# Edits to a minibinder against an acyl-CoA thioester hydrolase

Target, an acyl-CoA thioester hydrolase from Actinomycetota: MAEFVHTLRVRYAECDMQGHAFNAQYFTWLDIAHTELWRATVGPYQELVAAGFEIVVAEASARFRSPARFDDEIDIAVAVEALSRSSMTTGHTIRRGGDLLAECSLRHVCVDARELRKTPWPDAVRSAFEPLLAAG

Starting binder, 67 residues: SEYTIRVKLFYPLVTDDPEAYDKNGKPIQKAIIIIEKDGKTTTITIIQPATKEKVNIIEILVLVLKQ

A model of the two together, with the target as the first chain:
């Protein structure tokens, strides 16, 4: 199974005076990597919105092992760990080379865009992500 | 050696959880942030009236972690 990985470089604005990335920035990086996984798997998010659906984040977590620093090149690996009728949990690892910096998780919930009411994934979305779920 | 942050967000109509409603049954938006560092646990709860706008988890974490 091919692991989905998004690579970015830690920027000055993301770091404190000692060059360590702010912990909140890790969650921005998770969102970036998730968006790229979505694009690669289902296609443009705007098509989901046009169909009357949105995605909300219901849960997030990060376990910090070692700090990311200014100018690091980090790899954010994303795996689909759970797929339910209306939600999806993705696990993330953030690495600098071989060094594990953080272990993270996001849970997204599908909602109708009008009322923001929990709703099942459209069939096309579930079908696109379902093959990725058993890759563990 | 452990440093973790966990956030759970409660949105009306997104969860069946009573945490998305106040004691009078009115809808609210709630974030529960649990920070565990070196064996110590800090829990931060942010509650606001429900709106049409989604809660931005990243903005919440920026505010909490700056304080």
């Amino acid at each position: 199974m091919a692991e989905f990985v998004h690579t970015l470089r830690v920027r000055y604005a993301e770091c404190d005076m000692q060059g360590h990335a702010f912990n909140a920035q890790y969650f921005t990086w998770l969102d970036i990597a998730h968006t790229e996984l979505w694009r690669a798997t289902v296609g443009p998010y705007q098509e989901l919105v046009a169909a009357g659906f949105e995605i909300v984040v219901a849960e997030a977590s990060a376990r910090f092992r070692s700090p990311a620093r200014f100018d690091d090149e980090i790899d954010i690996a994303v795996a689909v760990e759970a797929l339910s009728r209306s939600s999806m949990t993705t696990g993330h690892t953030i690495r600098r080379g071989g060094d594990l910096l953080a272990e993270c998780s996001l849970r997204h919930v599908c909602v109708d865009a009008r009322e923001l009411r929990k709703t099942p994934w459209p069939d096309a979305v579930r079908s696109a992500f379902e093959p990725l779920l058993a890759a563990g | 050696s452990e440093y973790t942050i966990r956030v759970k967000l409660f949105y009306p109509l997104v969860t069946d959880d009573p945490e998305a409603y106040d004691k009078n049954g009115k809808p609210i938006q709630k974030a529960i942030i649990i920070i565990e560092k070196d064996g110590k646990t800090t829990t931060i709860t942010i509650i606001q009236p429900a709106t049409k706008e989604k809660v931005n988890i990243i903005e919440i974490l920026v505010l909490v972690l700056k304080q």

The site comprised a target strand running from Glu54 to Phe64, an adjacent helical surface bearing Asn23, Ala24, Phe27 and Thr28, and a loop from Arg114 to Lys118. In the starting design, the binder's first strand paired with the target strand through backbone hydrogen bonds. The binder's helix lay against the helical surface, and the loop following its first strand reached the target loop.

All structures and binding outcomes described here were predicted by computation, not measured. Each design was made by editing the best design so far and was compared with it.

## 1. Pro12Val

Weaker binding to the target was computed for Pro12Val. Binder Pro12, in the loop after the first strand, had only grazed target Leu116, and valine made no lasting contact. Because proline restricts the backbone, its value may have lain in shaping the loop. Pro12 was retained.

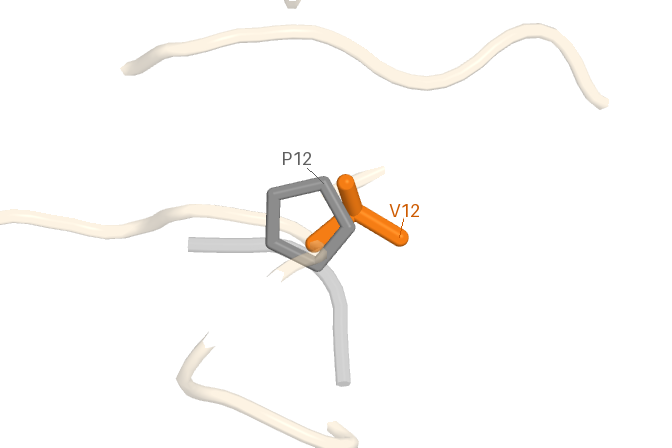
Pro12Val, with the old side chain in gray and the new in orange; target residues, blue in other close-ups, were too distant to be drawn. These views use one predicted model apiece and draw its polar contacts as dashes; a bond that most other predictions lack is treated as absent in the text.

## 2. Ile5Glu

Following Ile5Glu, the target was predicted to be bound far worse than by the best design so far. In the binder's first strand, Ile5 had packed against target Phe27 and Phe64 and shared a backbone hydrogen bond with target Ala62. The glutamate variant could not be placed reliably on the target, plausibly because burying a charge beside aromatic rings is costly. The edit was discarded.

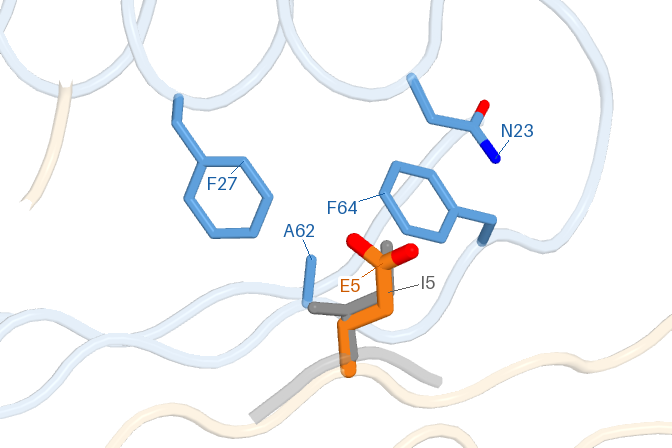
Ile5Glu, with target Asn23, Phe27, Ala62 and Phe64.

## 3. Ile5Asn

Applied to this binder, Ile5Asn was predicted to be highly detrimental to binding. Again, no dependable bound arrangement emerged. Asparagine is neutral and close to isoleucine in size, so charge alone could not explain both results; the two target phenylalanines more likely needed a nonpolar partner. Binder Ile5 stayed.

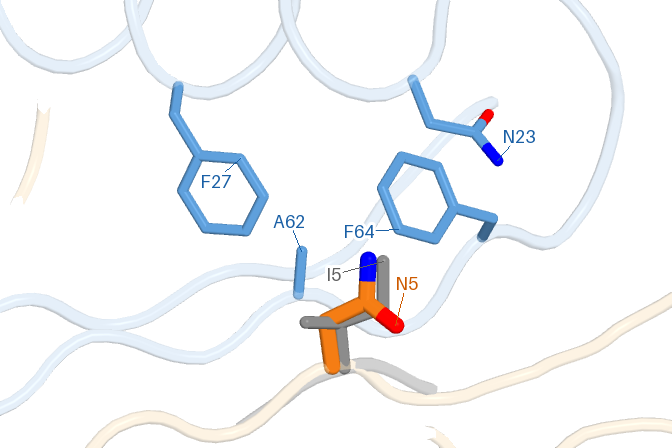
Ile5Asn, with target Asn23, Phe27, Ala62 and Phe64.

## 4. Leu9Pro

For Leu9Pro, the computed result was weaker binding. Leu9, late in the binder's first strand, had both packed against target Ala58 and hydrogen-bonded to its backbone. Proline, which lacks an amide hydrogen, kept only the packing. Binder Leu13 also lost target Arg117 and Lys118, and binder Val14 lost target Val56, although binder Lys54 gained a hydrogen bond to target Tyr45. Proline probably disturbed the strand pairing and the loop beyond it, and was not kept.

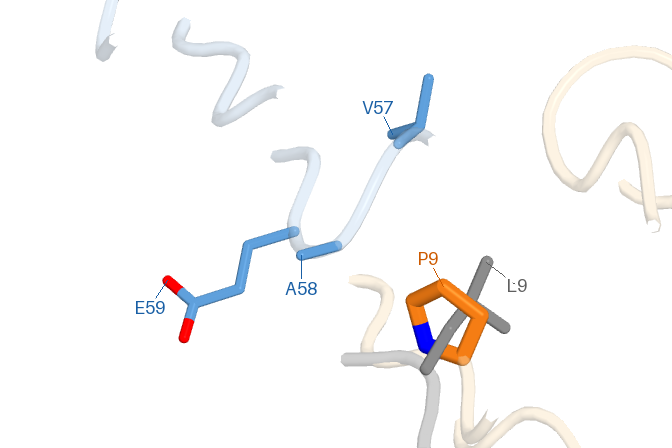
Leu9Pro, with target Val57, Ala58 and Glu59.

## 5. Leu9Lys

After Leu9Lys, the binder was expected to hold the target less well than the best design so far. Lysine preserved both the backbone hydrogen bond and the packing with target Ala58, so the contacts did not explain the decline. A nonpolar side chain may simply suit this position better. Binder Leu9 was retained.

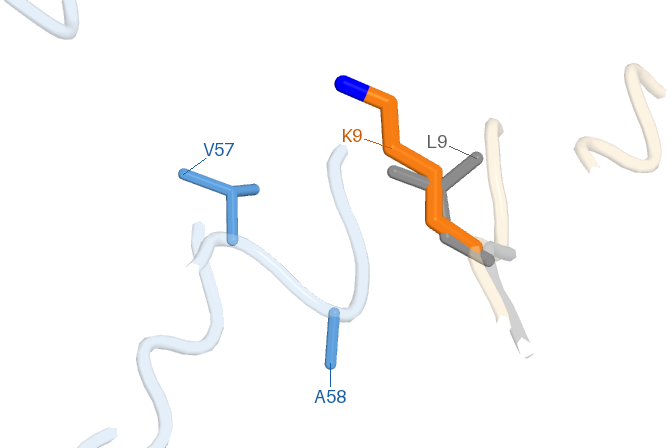
Leu9Lys, with target Val57 and Ala58.

## 6. Ile5Thr and Arg6Lys

Together, Ile5Thr and Arg6Lys were predicted to be detrimental to binding. In the binder's first strand, Thr5 still met target Phe64 but lacked isoleucine's contact with target Phe27 and its backbone bond to target Ala62. Binder Arg6 had rested on target Ser61, whereas lysine only brushed target Ala62. Binder Leu9 and Val14 also lost their packing on target Ala58 and Val56, respectively. The strand appeared less well seated, but neither edit could be blamed alone, and both were dropped.

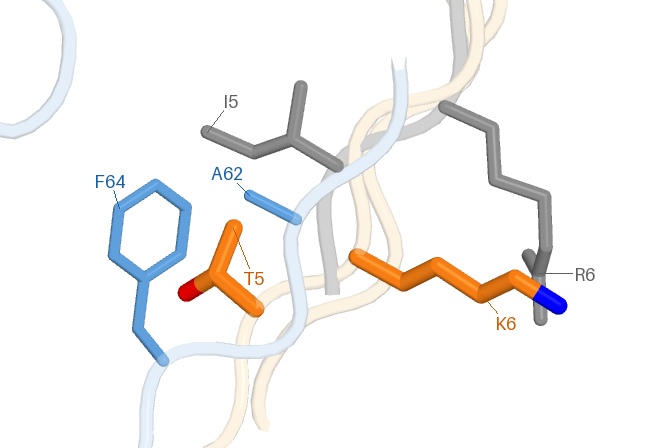
Ile5Thr and Arg6Lys, with the old binder laid onto the new pose and target Ala62 and Phe64 drawn.

## 7. Arg6Val

Computation gave weaker binding for Arg6Val. Valine packed against target Ser61 as arginine had, while binder Leu13 gained a contact with target Leu116 and binder Leu61 one with target Ala24. These changes did not account for the result, and showed that added contacts need not mean a better design. Binder Arg6 stayed.

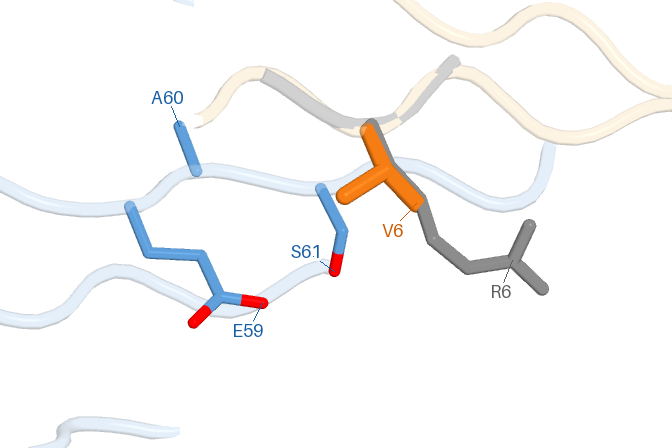
Arg6Val, with target Glu59, Ala60 and Ser61.

## 8. Leu63Lys and Lys66Asn

Following Leu63Lys and Lys66Asn, the target was predicted to be bound better than by the best design so far. Position 63, in the binder's helix, had no persistent target contact before or after. In the binder's terminal loop, Asn66 lightly touched target Phe22, where lysine had made no stable contact. Replacing an outward-facing leucine with lysine may have suited the helix, but the two effects were not separated. Both edits were carried forward.

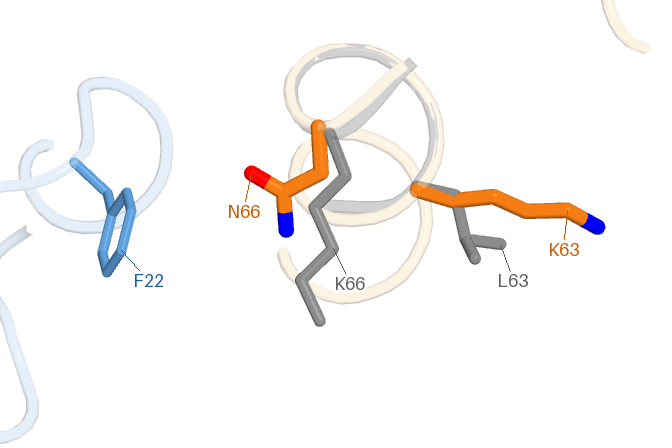
Lys66Asn and Leu63Lys, with target Phe22.

## 9. Tyr3Leu and Ile57Gln

Applied to this binder, Tyr3Leu and Ile57Gln were predicted to impair binding. In the binder's first strand, Leu3 kept tyrosine's packing and backbone bond with target Phe64, but not its hydrogen bond and packing with target Asn23. In the binder's helix, Ile57 had only skimmed target Val57 and Ala60; glutamine packed against target Val56 and hydrogen-bonded to the backbone of target Val57.

Among other shifts, binder Lys54 lost its salt bridge to target Glu54. Tyrosine's reach to the target helix may have mattered, although the edits were not tested singly. Neither was kept.

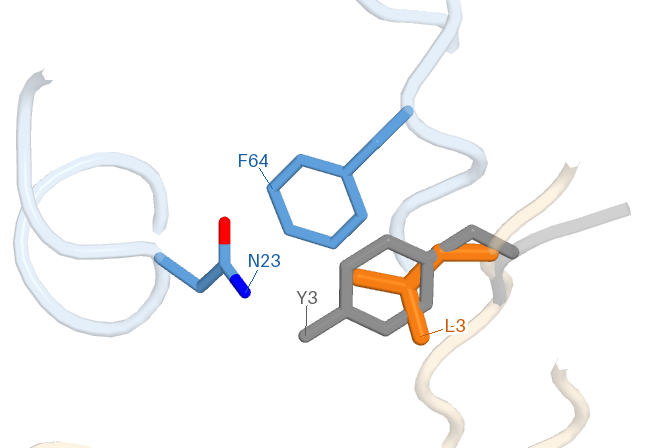
Tyr3Leu, with target Asn23 and Phe64.

## 10. Ile5Tyr and Lys54Val

Much weaker binding was computed for Ile5Tyr with Lys54Val. The variant had no reliable placement on the target, leaving its contacts unknown. Tyrosine may have been too bulky beside target Phe27 and Phe64. Valine, in a binder loop, could not reproduce lysine's salt bridge to target Glu54. Either edit, or both, could have been responsible, and both were discarded.

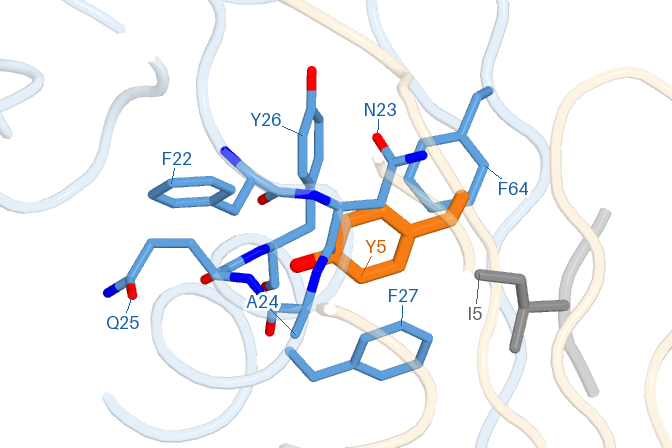
Ile5Tyr, with the variant laid onto the earlier design's pose and target Phe22 to Phe27 and Phe64 drawn.

## 11. Val14Gln and Ile58Trp

With Val14Gln and Ile58Trp, the target was expected to be bound far worse than by the best design so far. Binder loop position 14 exchanged target Val109 for target Lys118. In the binder's helix, Ile58 had packed against target Phe27 and Thr28, whereas tryptophan met target Phe27, Asp31, Val57, Ala60 and Leu106. Binder Thr4 lost target Arg63, and binder Leu13 lost target Arg117. The large ring may have strained the fit, or glutamine may have removed a useful nonpolar contact. The pair was dropped.

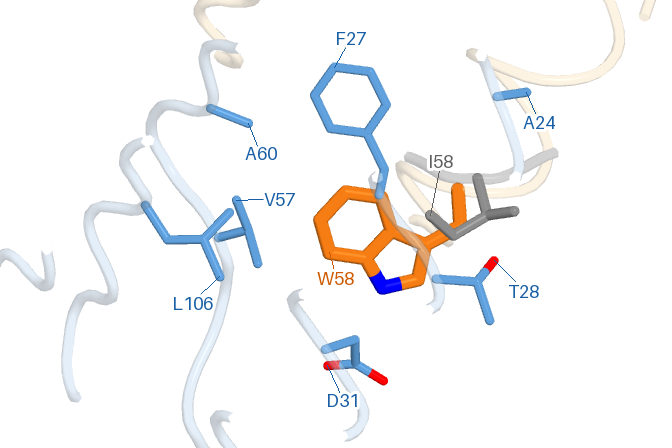
Ile58Trp, with target Ala24, Phe27, Thr28, Asp31, Val57, Ala60 and Leu106.

## 12. Lys8Tyr and Tyr11Asn

The combination of Lys8Tyr and Tyr11Asn was predicted to be detrimental to binding. In the binder's first strand, Tyr8 packed against target Glu59, which lysine had only grazed. In the following loop, binder Asn11 lost tyrosine's contact with target Val56, and binder Leu13 lost target Arg117. The loop's losses may have outweighed the strand's gain, and neither edit was kept.

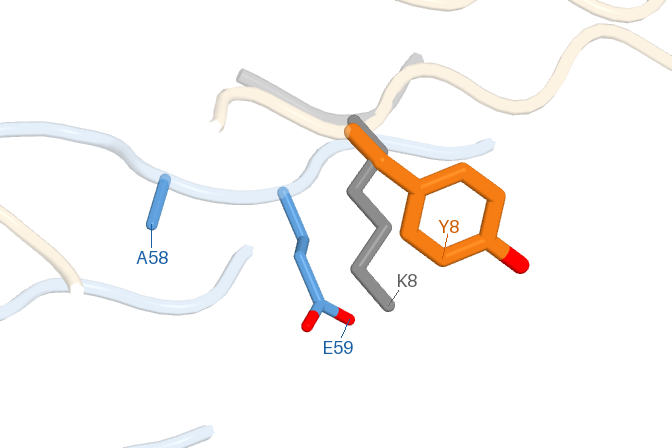
Lys8Tyr, with target Ala58 and Glu59.

## 13. Asp17Ser

Tighter binding to the target was computed for Asp17Ser. Neither residue at this binder loop position made a lasting target contact, but binder Tyr11 gained packing against target Leu116. The benefit was therefore probably indirect, perhaps through a change in the loop's shape or charge. Ser17 was carried forward.

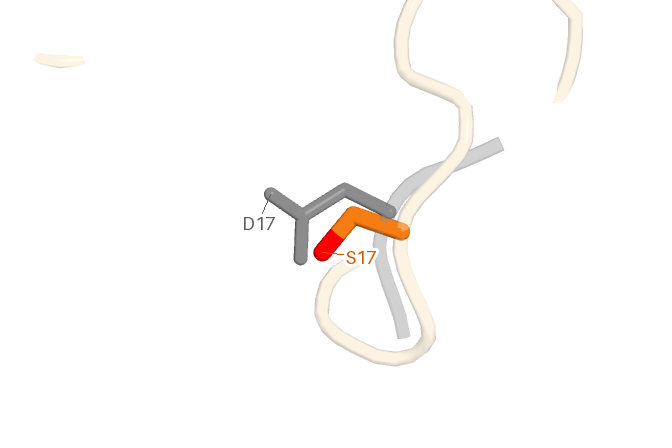
Asp17Ser, with no target residue near enough to be drawn.

## 14. Val62Lys

Following Val62Lys, the binder was predicted to hold the target better than the best design so far. At this position in the binder's helix, valine and lysine alike only brushed target Ala24, so the contacts offered no explanation. Lysine generally suits a helix better than the β-branched valine does, which may have helped. The edit was carried forward.

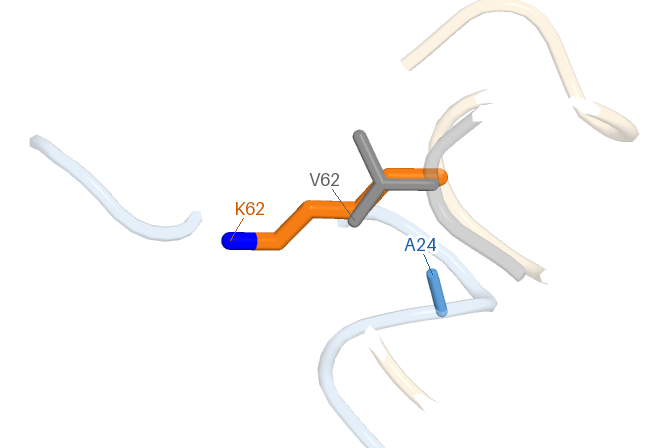
Val62Lys, with target Ala24.

## 15. Gln29Gly

Applied to this binder, Gln29Gly was predicted to be strongly detrimental to binding. Gln29, in the binder's second strand, had lightly touched target Leu116, and glycine did not. Binder Tyr11 also left target Leu116 while gaining a hydrogen bond to the backbone of target Val57, and binder Lys52 gained a salt bridge to target Glu115. These modest shifts hardly explained so large an effect; flexible glycine may have destabilized the binder's sheet. Gln29 was retained.

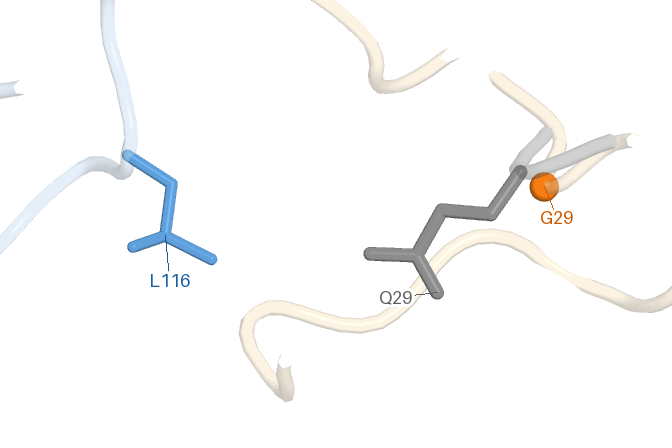
Gln29Gly, with target Leu116.

## 16. Ile5Tyr and Lys52Ile

For Ile5Tyr with Lys52Ile, computed binding was far weaker. Binder Tyr5 kept isoleucine's contacts and added packing and a hydrogen bond with target Asn23. In a binder loop, Lys52 had skimmed target Arg114, Glu115 and Leu116, and isoleucine no longer reached the glutamate. Despite some gains elsewhere, binder Leu9 lost its packing on target Val57 and Ala58, and binder Leu13 lost target Glu115. Tyrosine may have displaced the strand, which would also fit design 10, but it was never tested alone. Both edits were discarded.

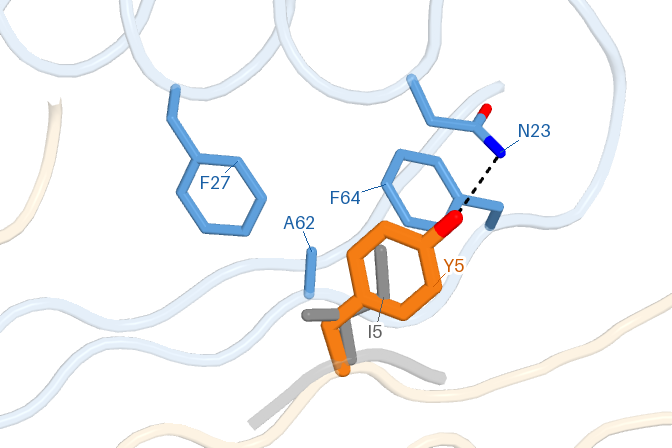
Ile5Tyr, with target Asn23, Phe27, Ala62 and Phe64.

## Final design

Design 14 was the best overall and was predicted to bind far better than the starting binder, with a confidently modelled interface. It carried Asp17Ser, Val62Lys, Leu63Lys and Lys66Asn, all at positions with little or no target contact.

Final sequence: SEYTIRVKLFYPLVTDSPEAYDKNGKPIQKAIIIIEKDGKTTTITIIQPATKEKVNIIEILKKVLNQ

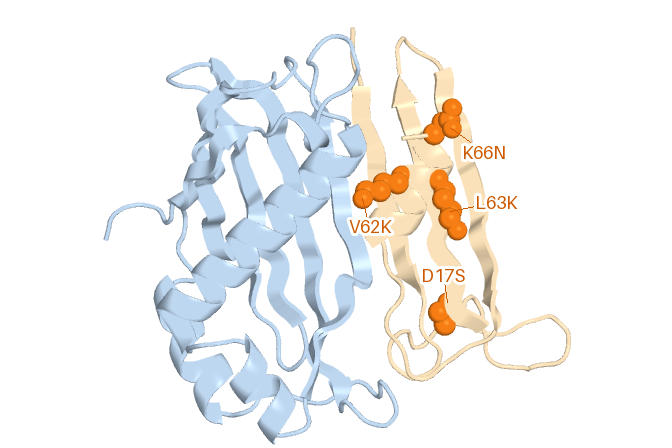
The final complex, with the target in pale blue, the binder in pale orange and side chains that differ from the start as orange spheres.

## What the target wants from a binder

The predictions favored a binder strand whose Tyr3, Ile5, Val7 and Leu9 paired through the backbone with target Phe64, Ala62, Ala60 and Ala58. Binder position 5 appeared to need a medium-sized nonpolar side chain against target Phe27 and Phe64. Arginine was preferred to valine at binder position 6, and leucine to proline or lysine at position 9.

Paired edits suggested, less firmly, keeping binder Tyr3 for target Asn23, Tyr11 for target Val56, Val14 for target Val109, the positive charge of Lys54 for target Glu54, and the aliphatic Ile58 for target Phe27 and Thr28. Binder Leu13 on the target loop, Leu61 and Leu65 on the target's helical surface, and Glu2 opposite target Arg63 also formed part of the interface but were not varied.

The predictions disfavored polar residues at binder position 5, proline in the pairing strand, glycine at position 29, valine in place of Pro12 and, tentatively, bulky aromatics at positions 5 and 58. They favored leaving the central contacts intact and placing polar residues at the binder's periphery: serine at position 17, lysine at position 62, and Lys63 together with Asn66.